User: One arginine stands out on this target: in the starting model, both chains of the antibody touch it. What are we looking at?

Advisor: The target is a sigma factor from Actinomycetes, possibly only one domain of it, and the binder is an antibody Fv. Numbers run straight along each chain as shown, not by an antibody scheme.

Target sequence: MTGSTVAQAITRAHHEQRARVVAGLARRFDDLDVAEEATAEAFVAAAERWPREGVPSNAGGWFVTTATRKGIDRLRRESQREARHQAAHIICRVRWR

Starting HC and LC sequences: VH: QVQLQESGPGLVKPSETLSLTCTVSGGSDGILIDSWIRQPPGKGLEWIGYIFDGGDTYYNPSLKSRVTISVDTAKNQFSLNLNSVTAADTAVYYCARTFIKIRTNIREAIEDRVWGQGTPVTVSS VL: DIVMTQSPLSLPVTPGEPASMSCRSSQSLLRSDSVLLLDWYLQKPGQSPQLLIYLGFNRYSGVSDRFSGSGSGTNFTLKISRVEAEDVGVYYCMQRSWDQYTFGPGTKVDIK

Predicted complex (target, then binder):
């Protein structure tokens, strides 16, 4: 067995799974940029976590789940930014009124 | 309107397995997070674990060696198995579902949450 | 593991007056790229918990505008601008990373 089975598992998952994961996310989020970025982030997460936590028995499923969570987190970041902006406008109005 | 109902035995003997089922009724769309939570008598809430969108599971580290959460999409149910119970596992057990709805036109992930009413479980000889 | 604490553990309140309670986390809840991974729940006597505030400061659907959440990093506050009798119960904060959720110990709110 090779000494770096985690790197091989990530490479295999990239070859076998990436296009399917991007396509599924693009449908769910209706945004190809979100889908591509979230999928790329999921592969980064695998490179960071799998050496410590082990390779999942269902790597494809893990990528779908992880990329979906990254897409949700991106939309949450956008919502949080907008809510903070609205709160700042309320404070400014009160001060000027 | 979505409703959740816990079912299972209210009394379990020590060292046995606690098995509970949550049955979901009503419409259900979005990304689903199906959770189990418990509350020992007179104490606070303790998260047990969840299953993400019918797939990956995440467990409270203190319970991880004894807990399994699973889903049956055909029956619209998800379940909890907690092995090797002791008196410390006596609690009210809640199921809960989070629905994450993607609103692409406004670029939001909107959440709805529904809890069951809870089912008391006693672990006693 | 993230440890959540709340203070005070018991909060006597007077109807019509404001109330405030705190939650602290052992690690920053802003690690997910500026998203505040904190929710607030109310458990009224004899009832299941109900969501009040999600992701730091967003009021859940149907929740009165008397409730507001604030804070950043490791310190979070829930405020009630004007207490009503139906606000009695235990208030829990909960951190939620994708790997696990953790409840705080709760703040019990009672009428004086």
């Amino acid at each position: 067995m090779t000494g770096s089975t985690v790197a091989q598992a990530i490479t295999r998952a990239h070859h076998e799974q990436r296009a399917r994961v991007v396509a599924g996310l693009a449908r769910r989020f209706d945004d190809l940029d979100v889908a591509e970025e979230a999928t790329a982030e999921a592969f980064v997460a695998a490179a960071e976590r799998w050496p410590r936590e082990g390779v999942p028995s269902n790597a494809g499923g893990w990528f779908v789940t992880t990329a979906t969570r990254k897409g949700i987190d991106r939309l949450r970041r956008e919502s949080q930014r907008e809510a903070r902006h609205q709160a700042a406008h309320i404070i400014c109005r009160v001060r000027w009124r | 309107q979505v409703q959740l109902q816990e079912s299972g035995p209210g009394l379990v003997k020590p060292s046995e397995t606690l098995s509970l089922t949550c049955t979901v009724s009503g419409g259900s769309d979005g990304i689903l997070i199906d959770s189990w939570i418990r509350q020992p008598p007179g104490k606070g809430l303790e998260w047990i674990g969840y299953i993400f969108d019918g797939g990956d599971t995440y467990y409270n580290p203190s319970l991880k060696s004894r807990v399994t959460i699973s889903v049956d999409t055909a029956k619209n149910q998800f379940s909890l198995n907690l092995n090797s119970v002791t008196a410390a596992d006596t609690a009210v057990y809640y199921c809960a579902r989070t629905f994450i709805k993607i609103r692409t036109n406004i670029r939001e992930a909107i959440e709805d949450r529904v809890w069951g009413q809870g089912t008391p479980v006693t672990v006693s000889s | 593991d993230i440890v959540m604490t709340q203070s005070p553990l018991s909060l006597p309140v007077t109807p019509g007056e404001p109330a405030s309670m705190s939650c602290r986390s052992s690690q920053s809840l802003l690690r997910s790229d500026s998203v505040l991974l904190l929710d607030w729940y109310l458990q009224k006597p004899g009832q299941s918990p109900q969501l009040l505030i999600y992701l730091g400061f967003n009021r859940y659907s149907g929740v009165s505008d008397r409730f507001s959440g604030s804070g950043s990093g490791t310190n979070f506050t829930l405020k009630i601008s004007r207490v009503e009798a139906e606000d009695v119960g235990v208030y829990y904060c909960m951190q939620r990373s994708w790997d696990q959720y953790t409840f705080g110990p709760g703040t019990k709110v009672d009428i004086k």

That arginine is target R76. HC E111 forms a salt bridge with it, while LC V35, L55 and W98 pack against it. Its helix also carries target R69, R74 and R77, so the site is strongly positive, with greasy spots such as target F29, I72 and L75. Nobody has measured binding here: the structures and the effects all come from a prediction model. The starting design is the first baseline.

User: In LC CDR-L1, what if D becomes N at position 33 and S becomes G at position 34?

Advisor: The modelled interaction gets much weaker, so the baseline stays. In the baseline, LC D33 packs on target R77 and forms a salt bridge with it, while S34 only grazes target Q80. The mutant has no trustworthy pose, so its new contacts can't be read. N is neutral, so losing the charge opposite R77 probably hurts, though S to G may contribute.

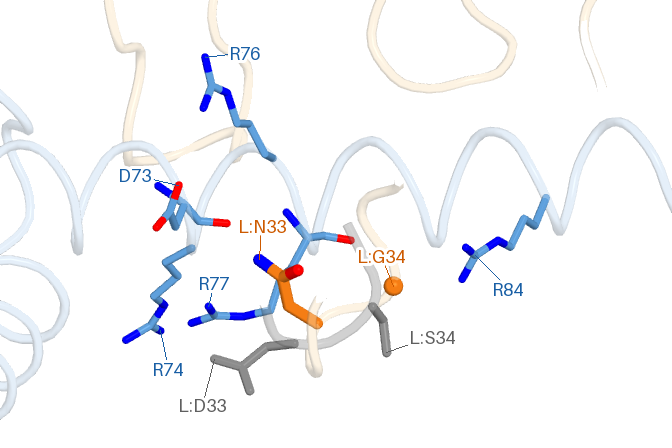
Close-up of LC D to N at position 33 and S to G at position 34, laid onto the earlier pose, with target D73, R74, R76, R77 and R84 (old side chains gray, new ones orange, target blue). These views use one predicted model apiece and draw its polar contacts as dashes; only those that persist from model to model count as bonds in the text.

User: Next, F to L at position 52 in HC CDR-H2, with S to L at position 34 in LC CDR-L1?

Advisor: This mutant's modelled interaction gets weaker, and the baseline stands. HC F52 packs on target T65, T68 and R69; L52 keeps T68 and R69 but loses T65. LC L34 gains a backbone H-bond to target R84. Elsewhere, HC Y58 stops packing on target R69, and HC T104 leaves target F29 and D30. The smaller, non-aromatic L may cover the helix less well, but the two changes can't be separated.

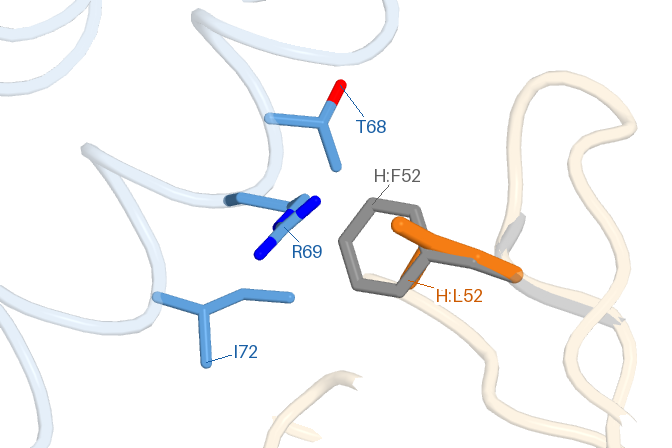
Close-up of HC F to L at position 52, with the old binder laid onto the new pose and target T68, R69 and I72 drawn.

User: And in CDR-L1, L to Q at position 30 together with D to Y at position 33?

Advisor: Much weaker, as modelled; neither change is kept. LC L30 has no steady target contact in the baseline, whereas D33 has its salt bridge with target R77. The mutant again lacks a reliable pose. Y is aromatic but uncharged, so the missing negative charge is a likely problem, and that would fit D to N at the same position too.

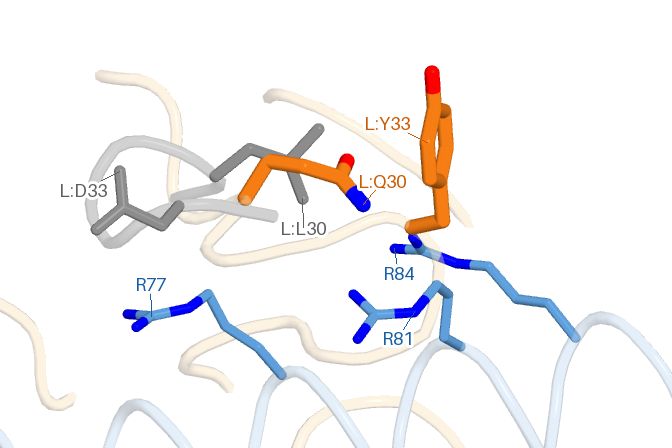
Close-up of LC D to Y at position 33 and L to Q at position 30, laid onto the earlier pose, with target R77, R81 and R84.

User: What about HC I to Q at position 31 in CDR-H1 and R to V at position 107 in CDR-H3?

Advisor: The modelled interaction gets much weaker, and the baseline is unchanged. HC I31 packs on target R28, T68 and I72. HC R107 forms salt bridges with target D31 and E78, despite sitting near the like charge of target R74. No dependable pose emerges for the mutant. V can't replace R's positive charge, which may matter here, but polar Q in place of greasy I could be as much to blame.

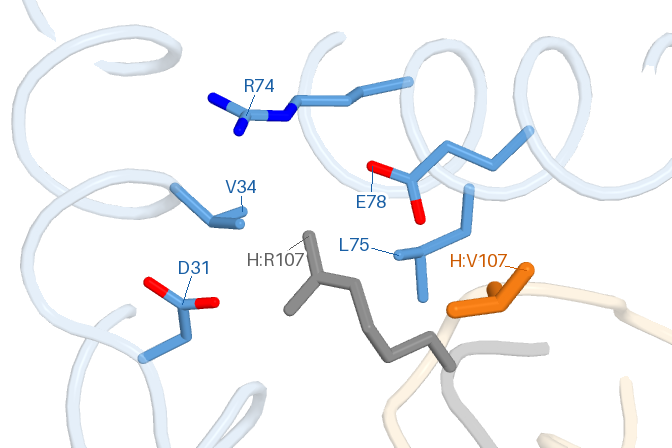
Close-up of HC R to V at position 107, laid onto the earlier pose, with target D31, V34, R74, L75 and E78.

User: Try two W residues in CDR-H2: HC D to W at position 56 and Y to W at position 58.

Advisor: The modelled interaction stays about the same, so the baseline holds. HC D56 packs only on target T65; W56 spreads over target P56, N58, G61, W62 and T65. HC Y58 both H-bonds and packs on target R69, and W58 makes no steady contact. LC W98 also loses its packing on target I72 and its H-bond to target D73. The broad new aromatic surface may simply offset those losses.

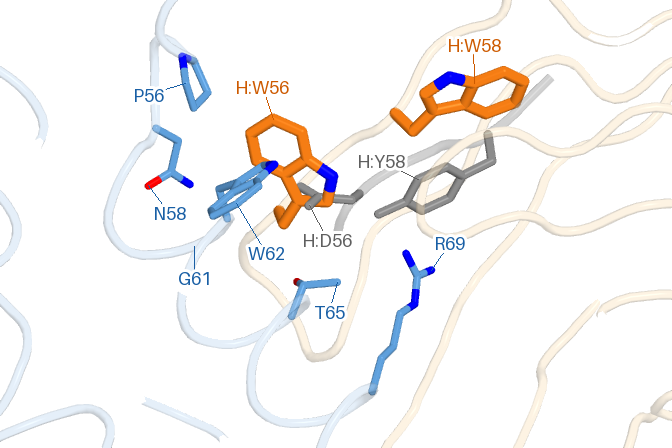
Close-up of HC D to W at position 56 and Y to W at position 58, with target P56, N58, G61, W62, T65 and R69.

User: Now two N residues: HC D to N at position 53 in CDR-H2, and LC L to N at position 55 in CDR-L2?

Advisor: Together they make the modelled interaction weaker, and neither is carried forward. HC D53's salt bridge with target R28 becomes a glancing contact. LC L55 packs on target R76 and makes a backbone H-bond to target Q80; N55 only brushes Q80. HC D56 does gain an H-bond to target T65. Lost charge pairing at R28 is a plausible cause, with lost greasy packing at R76 another.

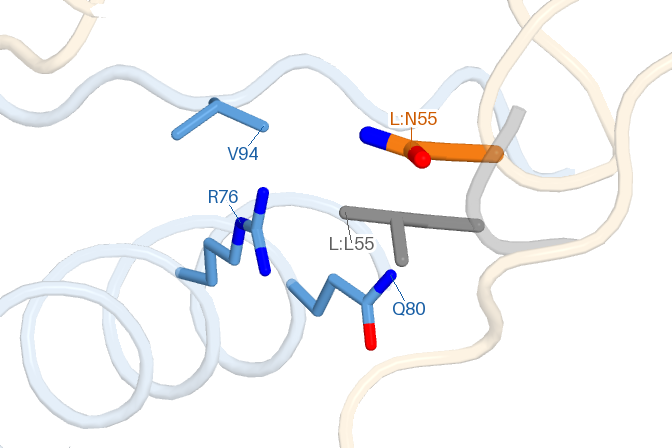
Close-up of LC L to N at position 55, with target R76, Q80 and V94.

User: Position 55 exists in both chains. What about HC G to V there, in CDR-H2, and LC L to I there, in CDR-L2?

Advisor: The modelled interaction gets stronger, and this mutant becomes the new baseline. HC G55 has no steady contact, while V55 packs on target T65. LC I55 touches target R76 and Q80 only lightly, less than L55 did. The pose shifts: HC D56 gains an H-bond to target T65 and a salt bridge with target R69, but LC W98 loses its backbone H-bond to R69, and LC D99 its salt bridge with target R49. V's added greasy surface may help, though the pair was not split.

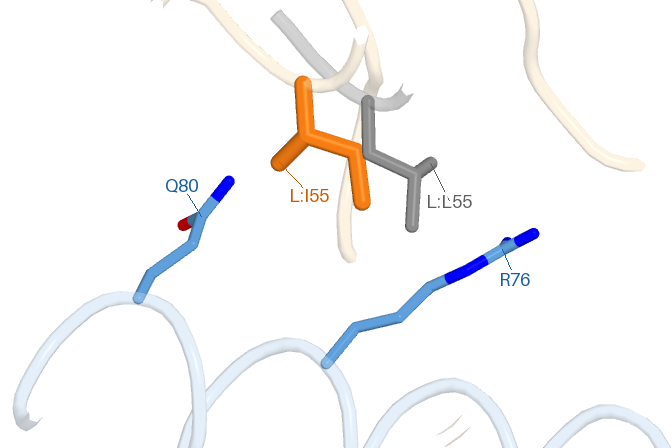
Close-up of LC L to I at position 55, with target R76 and Q80.

User: From there, HC I to L at position 102 in CDR-H3, plus LC S to D at position 34 in CDR-L1?

Advisor: Weaker than the new baseline in the model, so both changes are dropped. HC L102 packs on target F29 and L75, exactly as I102 does, and LC D34 even gains a salt bridge with target R84. In the shifted pose, HC V55 loses target T65 and HC Y58 stops packing on target R69, while HC F52 reaches target I72 and HC A109 reaches target L75. The contacts don't clearly explain the drop.

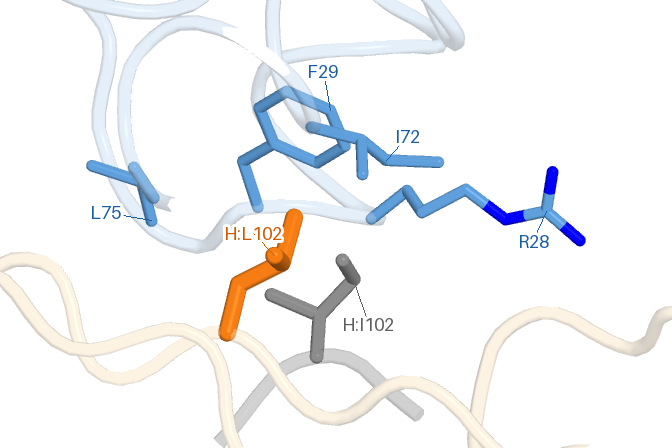
Close-up of HC I to L at position 102, with target R28, F29, I72 and L75.

User: Then HC D to S at position 56 in CDR-H2, with LC V to I at position 35 in CDR-L1?

Advisor: There is no real change in the modelled interaction, and the baseline remains. HC S56 keeps its H-bond and packing on target T65 but, being uncharged, loses the salt bridge with target R69. LC I35 packs on target R76 and R77, as V35 does. LC D99 regains its salt bridge with target R49, which may compensate, while HC V55 loses T65 and LC W98 loses R76.

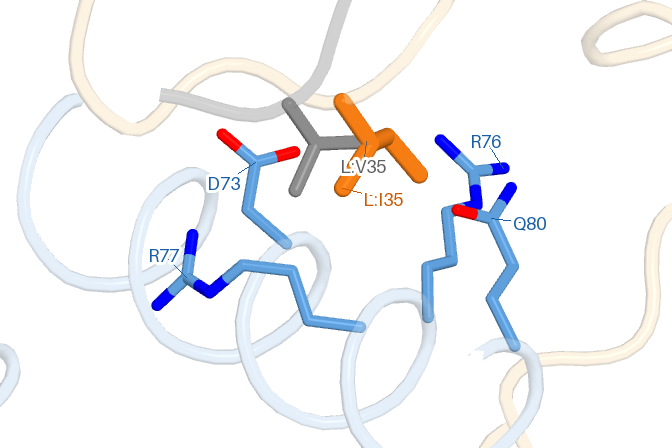
Close-up of LC V to I at position 35, with target D73, R76, R77 and Q80.

User: Does the same LC change, V to I at position 35, do anything different beside HC N to E at position 105 in CDR-H3?

Advisor: Again the modelled interaction is about level with the baseline, which stays. Neither HC N105 nor E105 has a steady target contact. LC I35 now packs on target D73 and R77 rather than R76 and R77. HC D56 loses its salt bridge with target R69, and LC W98 loses target I72 and its H-bond to D73. The contacts alone don't show why those losses cost so little.

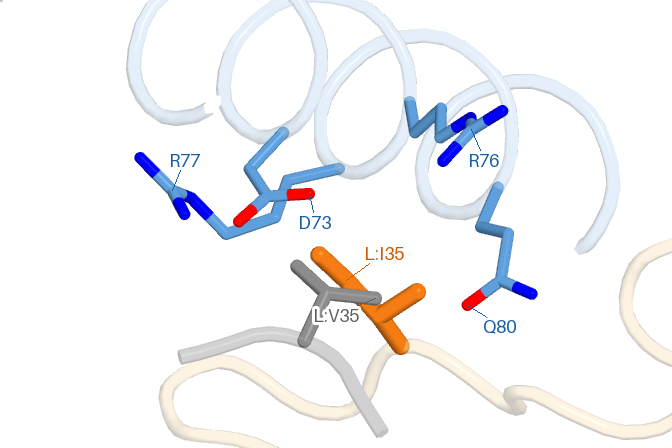
Close-up of LC V to I at position 35, in the mutant with the HC change at position 105, with target D73, R76, R77 and Q80.

User: Staying on LC: L to Y at position 37 in CDR-L1, and I back to L at position 55 in CDR-L2?

Advisor: The modelled interaction holds steady, neither change being adopted. LC L37 merely grazes target R76, but Y37 packs on it and H-bonds to both R76 and target D73. LC L55 packs on R76 again. HC Y50 gains an H-bond and packing on target R69, and LC S32 packs on target R77. Against that, HC D56 loses its salt bridge and HC Y58 its H-bond to R69, and LC W98 leaves target I72. Gains and losses may balance.

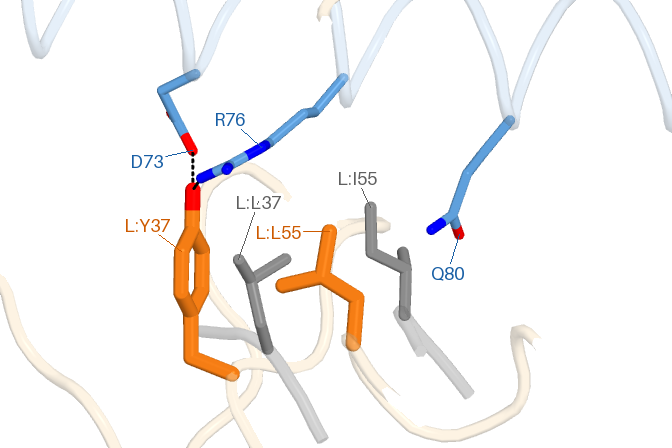
Close-up of LC I to L at position 55 and L to Y at position 37, with target D73, R76 and Q80.

User: In CDR-H3, HC I to Y at position 102 and A to M at position 109?

Advisor: This pair leaves the modelled interaction weaker, so the baseline survives. HC Y102 keeps target L75 but swaps target F29 for D31. HC A109 is only a light neighbor of target I72 and L75; M109 packs on L75 and R76. HC I31 reaches F29, F52 reaches I72, and T104 H-bonds to target D30, yet HC V55 and D56 lose contacts with target T65, and Y58 stops packing on R69. The larger side chains may fit poorly here.

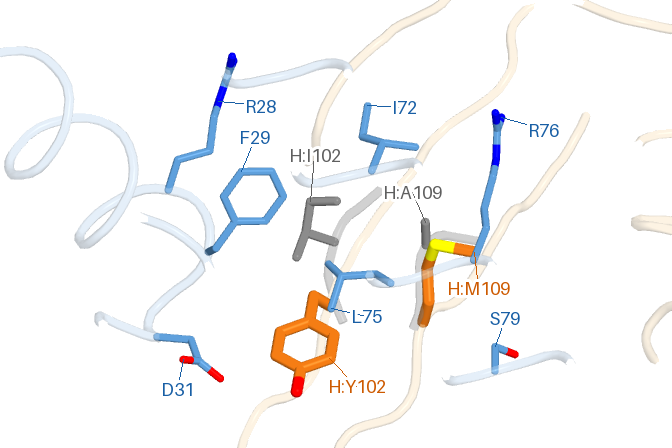
Close-up of HC I to Y at position 102 and A to M at position 109, with target R28, F29, D31, I72, L75, R76 and S79.

User: And polar residues in that loop: HC I to N at position 102 and T to N at position 104?

Advisor: The modelled interaction gets much weaker, and the baseline keeps I102 and T104. HC I102 packs on target F29 and L75, and T104 on F29 and target D30. The mutant yields no convincing pose to compare. Polar N is probably a poor partner for F29 and L75, though the change at 104 may share the blame.

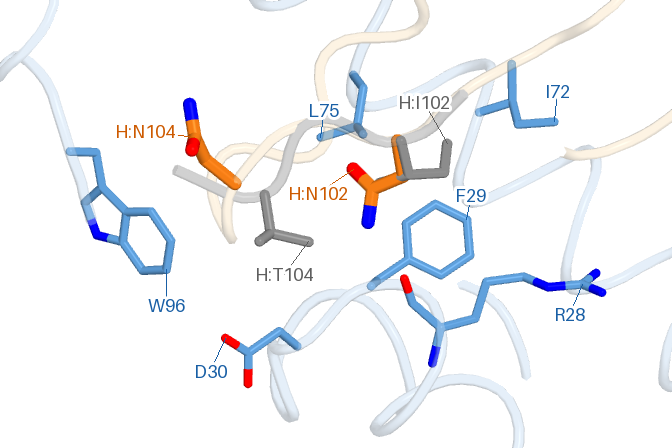
Close-up of HC I to N at position 102 and T to N at position 104, laid onto the earlier pose, with target R28, F29, D30, I72, L75 and W96.

User: How about HC I to F at position 31 in CDR-H1, and D to E at position 56 in CDR-H2?

Advisor: Little moves: the modelled interaction is about the same, and the baseline stays. HC F31 packs on target R28, F29, T68 and I72, more than I31 does. HC E56 keeps its packing on target T65 and its salt bridge with target R69, but not the H-bond to T65. HC A109 adds a backbone H-bond to target S79, while F52 and V55 lose T65 and Y58 stops packing on R69. F's extra aromatic surface may only make up for losses elsewhere.

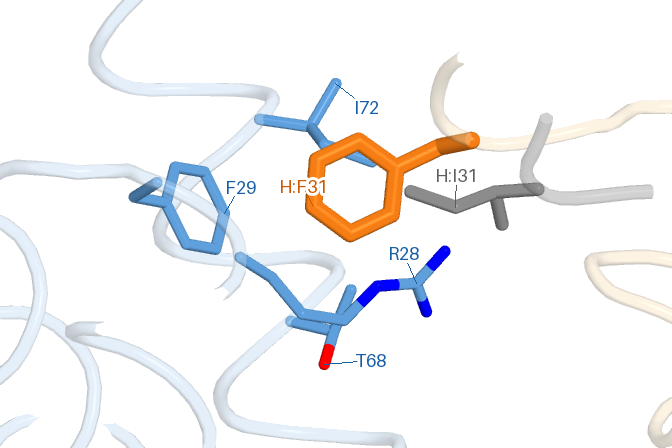
Close-up of HC I to F at position 31, with target R28, F29, T68 and I72.

User: Two CDR-L1 changes seen separately before, now together: LC V to I at position 35 and L to Y at position 37?

Advisor: The modelled interaction gets stronger, and both changes enter the new baseline. LC I35 packs on target R76 and R77, as V35 does. LC Y37 packs on target D73 and R76 and H-bonds to both. LC D99 regains its salt bridge with target R49, HC Y50 H-bonds to target R69, and HC Y58 packs on target T65. HC V55 loses T65, and D56 loses its H-bond to T65 and salt bridge with R69. Y's mix of aromatic and polar character may suit D73 and R76, but neither change earned a gain in its earlier pairings.

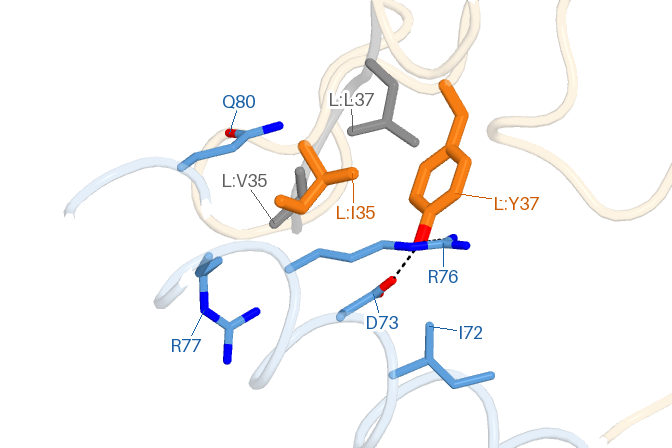
Close-up of LC V to I at position 35 and L to Y at position 37, with target I72, D73, R76, R77 and Q80.

User: On that baseline, HC A to W at position 109 in CDR-H3, and LC S to D at position 32 in CDR-L1?

Advisor: The modelled interaction gets much weaker, and both changes are left behind. That is odd on contacts alone: HC W109 packs on target L75 and R76 and H-bonds to target S79, and LC D32 gains a salt bridge with target R77. HC D56 also regains its bonds to target T65 and R69. HC Y50 loses its H-bond to R69, V55 leaves target G61, and Y58 leaves T65. W's bulk in place of small A may carry a cost the contacts don't show.

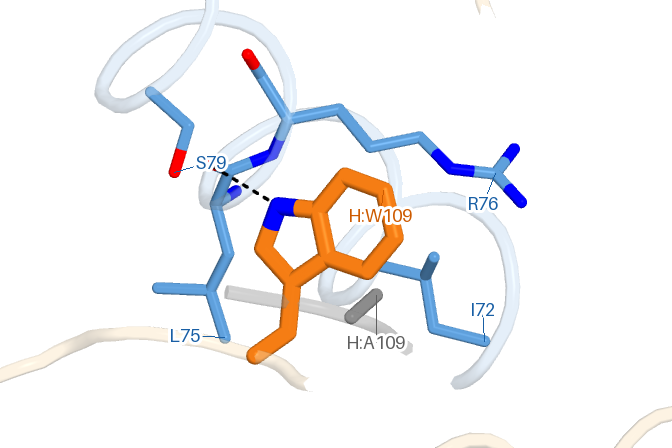
Close-up of HC A to W at position 109, with target I72, L75, R76 and S79.

User: Finally for the light chain, I to T at position 35 in CDR-L1 and D to N at position 99 in CDR-L3?

Advisor: That mutant's modelled interaction gets weaker, so the baseline stands. LC T35's side chain H-bonds to the backbone of target D73 and R77 and packs on target R76 and Q80, but I35's packing on R77 goes. LC N99 loses the salt bridge with target R49, along with D99's like-charge closeness to target E53, and barely meets target R69. HC D56 picks up a salt bridge with R49. Neutral N can't replace D's charge, a likely but unproven cause.

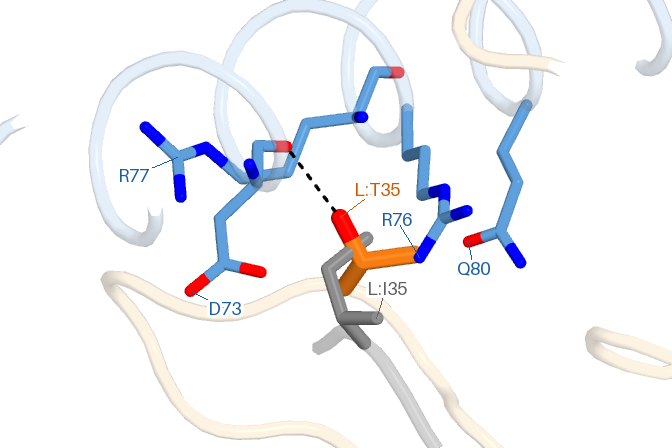
Close-up of LC I to T at position 35, with target D73, R76, R77 and Q80.

User: So which design stands at the end?

Advisor: The best is the baseline with four changes from the start: HC G to V at position 55, and LC V to I at position 35, L to Y at position 37 and L to I at position 55. Its modelled interaction is much stronger than the starting design's, though confidence in the predicted interface is only moderate.

Final HC and LC sequences: VH: QVQLQESGPGLVKPSETLSLTCTVSGGSDGILIDSWIRQPPGKGLEWIGYIFDGVDTYYNPSLKSRVTISVDTAKNQFSLNLNSVTAADTAVYYCARTFIKIRTNIREAIEDRVWGQGTPVTVSS VL: DIVMTQSPLSLPVTPGEPASMSCRSSQSLLRSDSILYLDWYLQKPGQSPQLLIYIGFNRYSGVSDRFSGSGSGTNFTLKISRVEAEDVGVYYCMQRSWDQYTFGPGTKVDIK

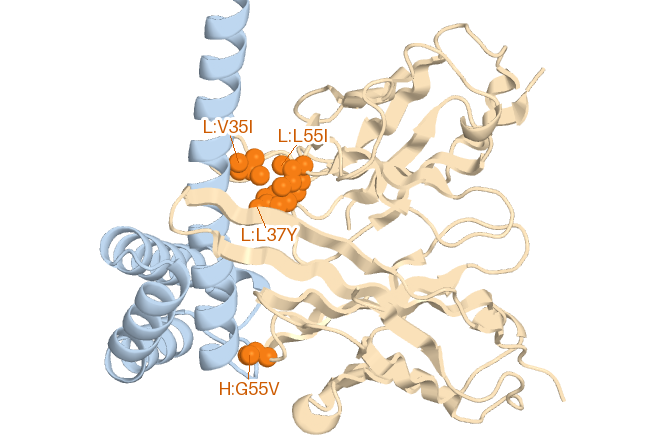
The whole final complex, target pale blue and binder pale orange, with the side chains that differ from the start as orange spheres.

User: What does this target want from a binder?

Advisor: The predictions favor negative charge facing its arginines: LC D33 at R77, LC D99 at R49 and HC D53 at R28. Every mutant that neutralizes one of them is weaker, though always with a second change alongside. HC R107 is the reverse case, a positive charge for target D31 and E78.

They also favor greasy side chains where HC I102 meets target F29 and L75: L, Y and N there all come in weaker pairs. HC 31 seems to accept I or F, while Q appears in a much weaker pair. HC 52 looks best left as F, and LC 35 as I. LC Y37 suits D73 and R76, but its benefit shows only alongside I35.

HC 56 is forgiving: W, S and E all leave the modelled interaction about level. The things to avoid are neutral swaps at the charged positions, polar N at HC 102 or LC 55, and large side chains at HC 109, where M and W both sit in weaker mutants. Since changes came in pairs, these are leanings to test one at a time, and more contacts do not guarantee a stronger prediction.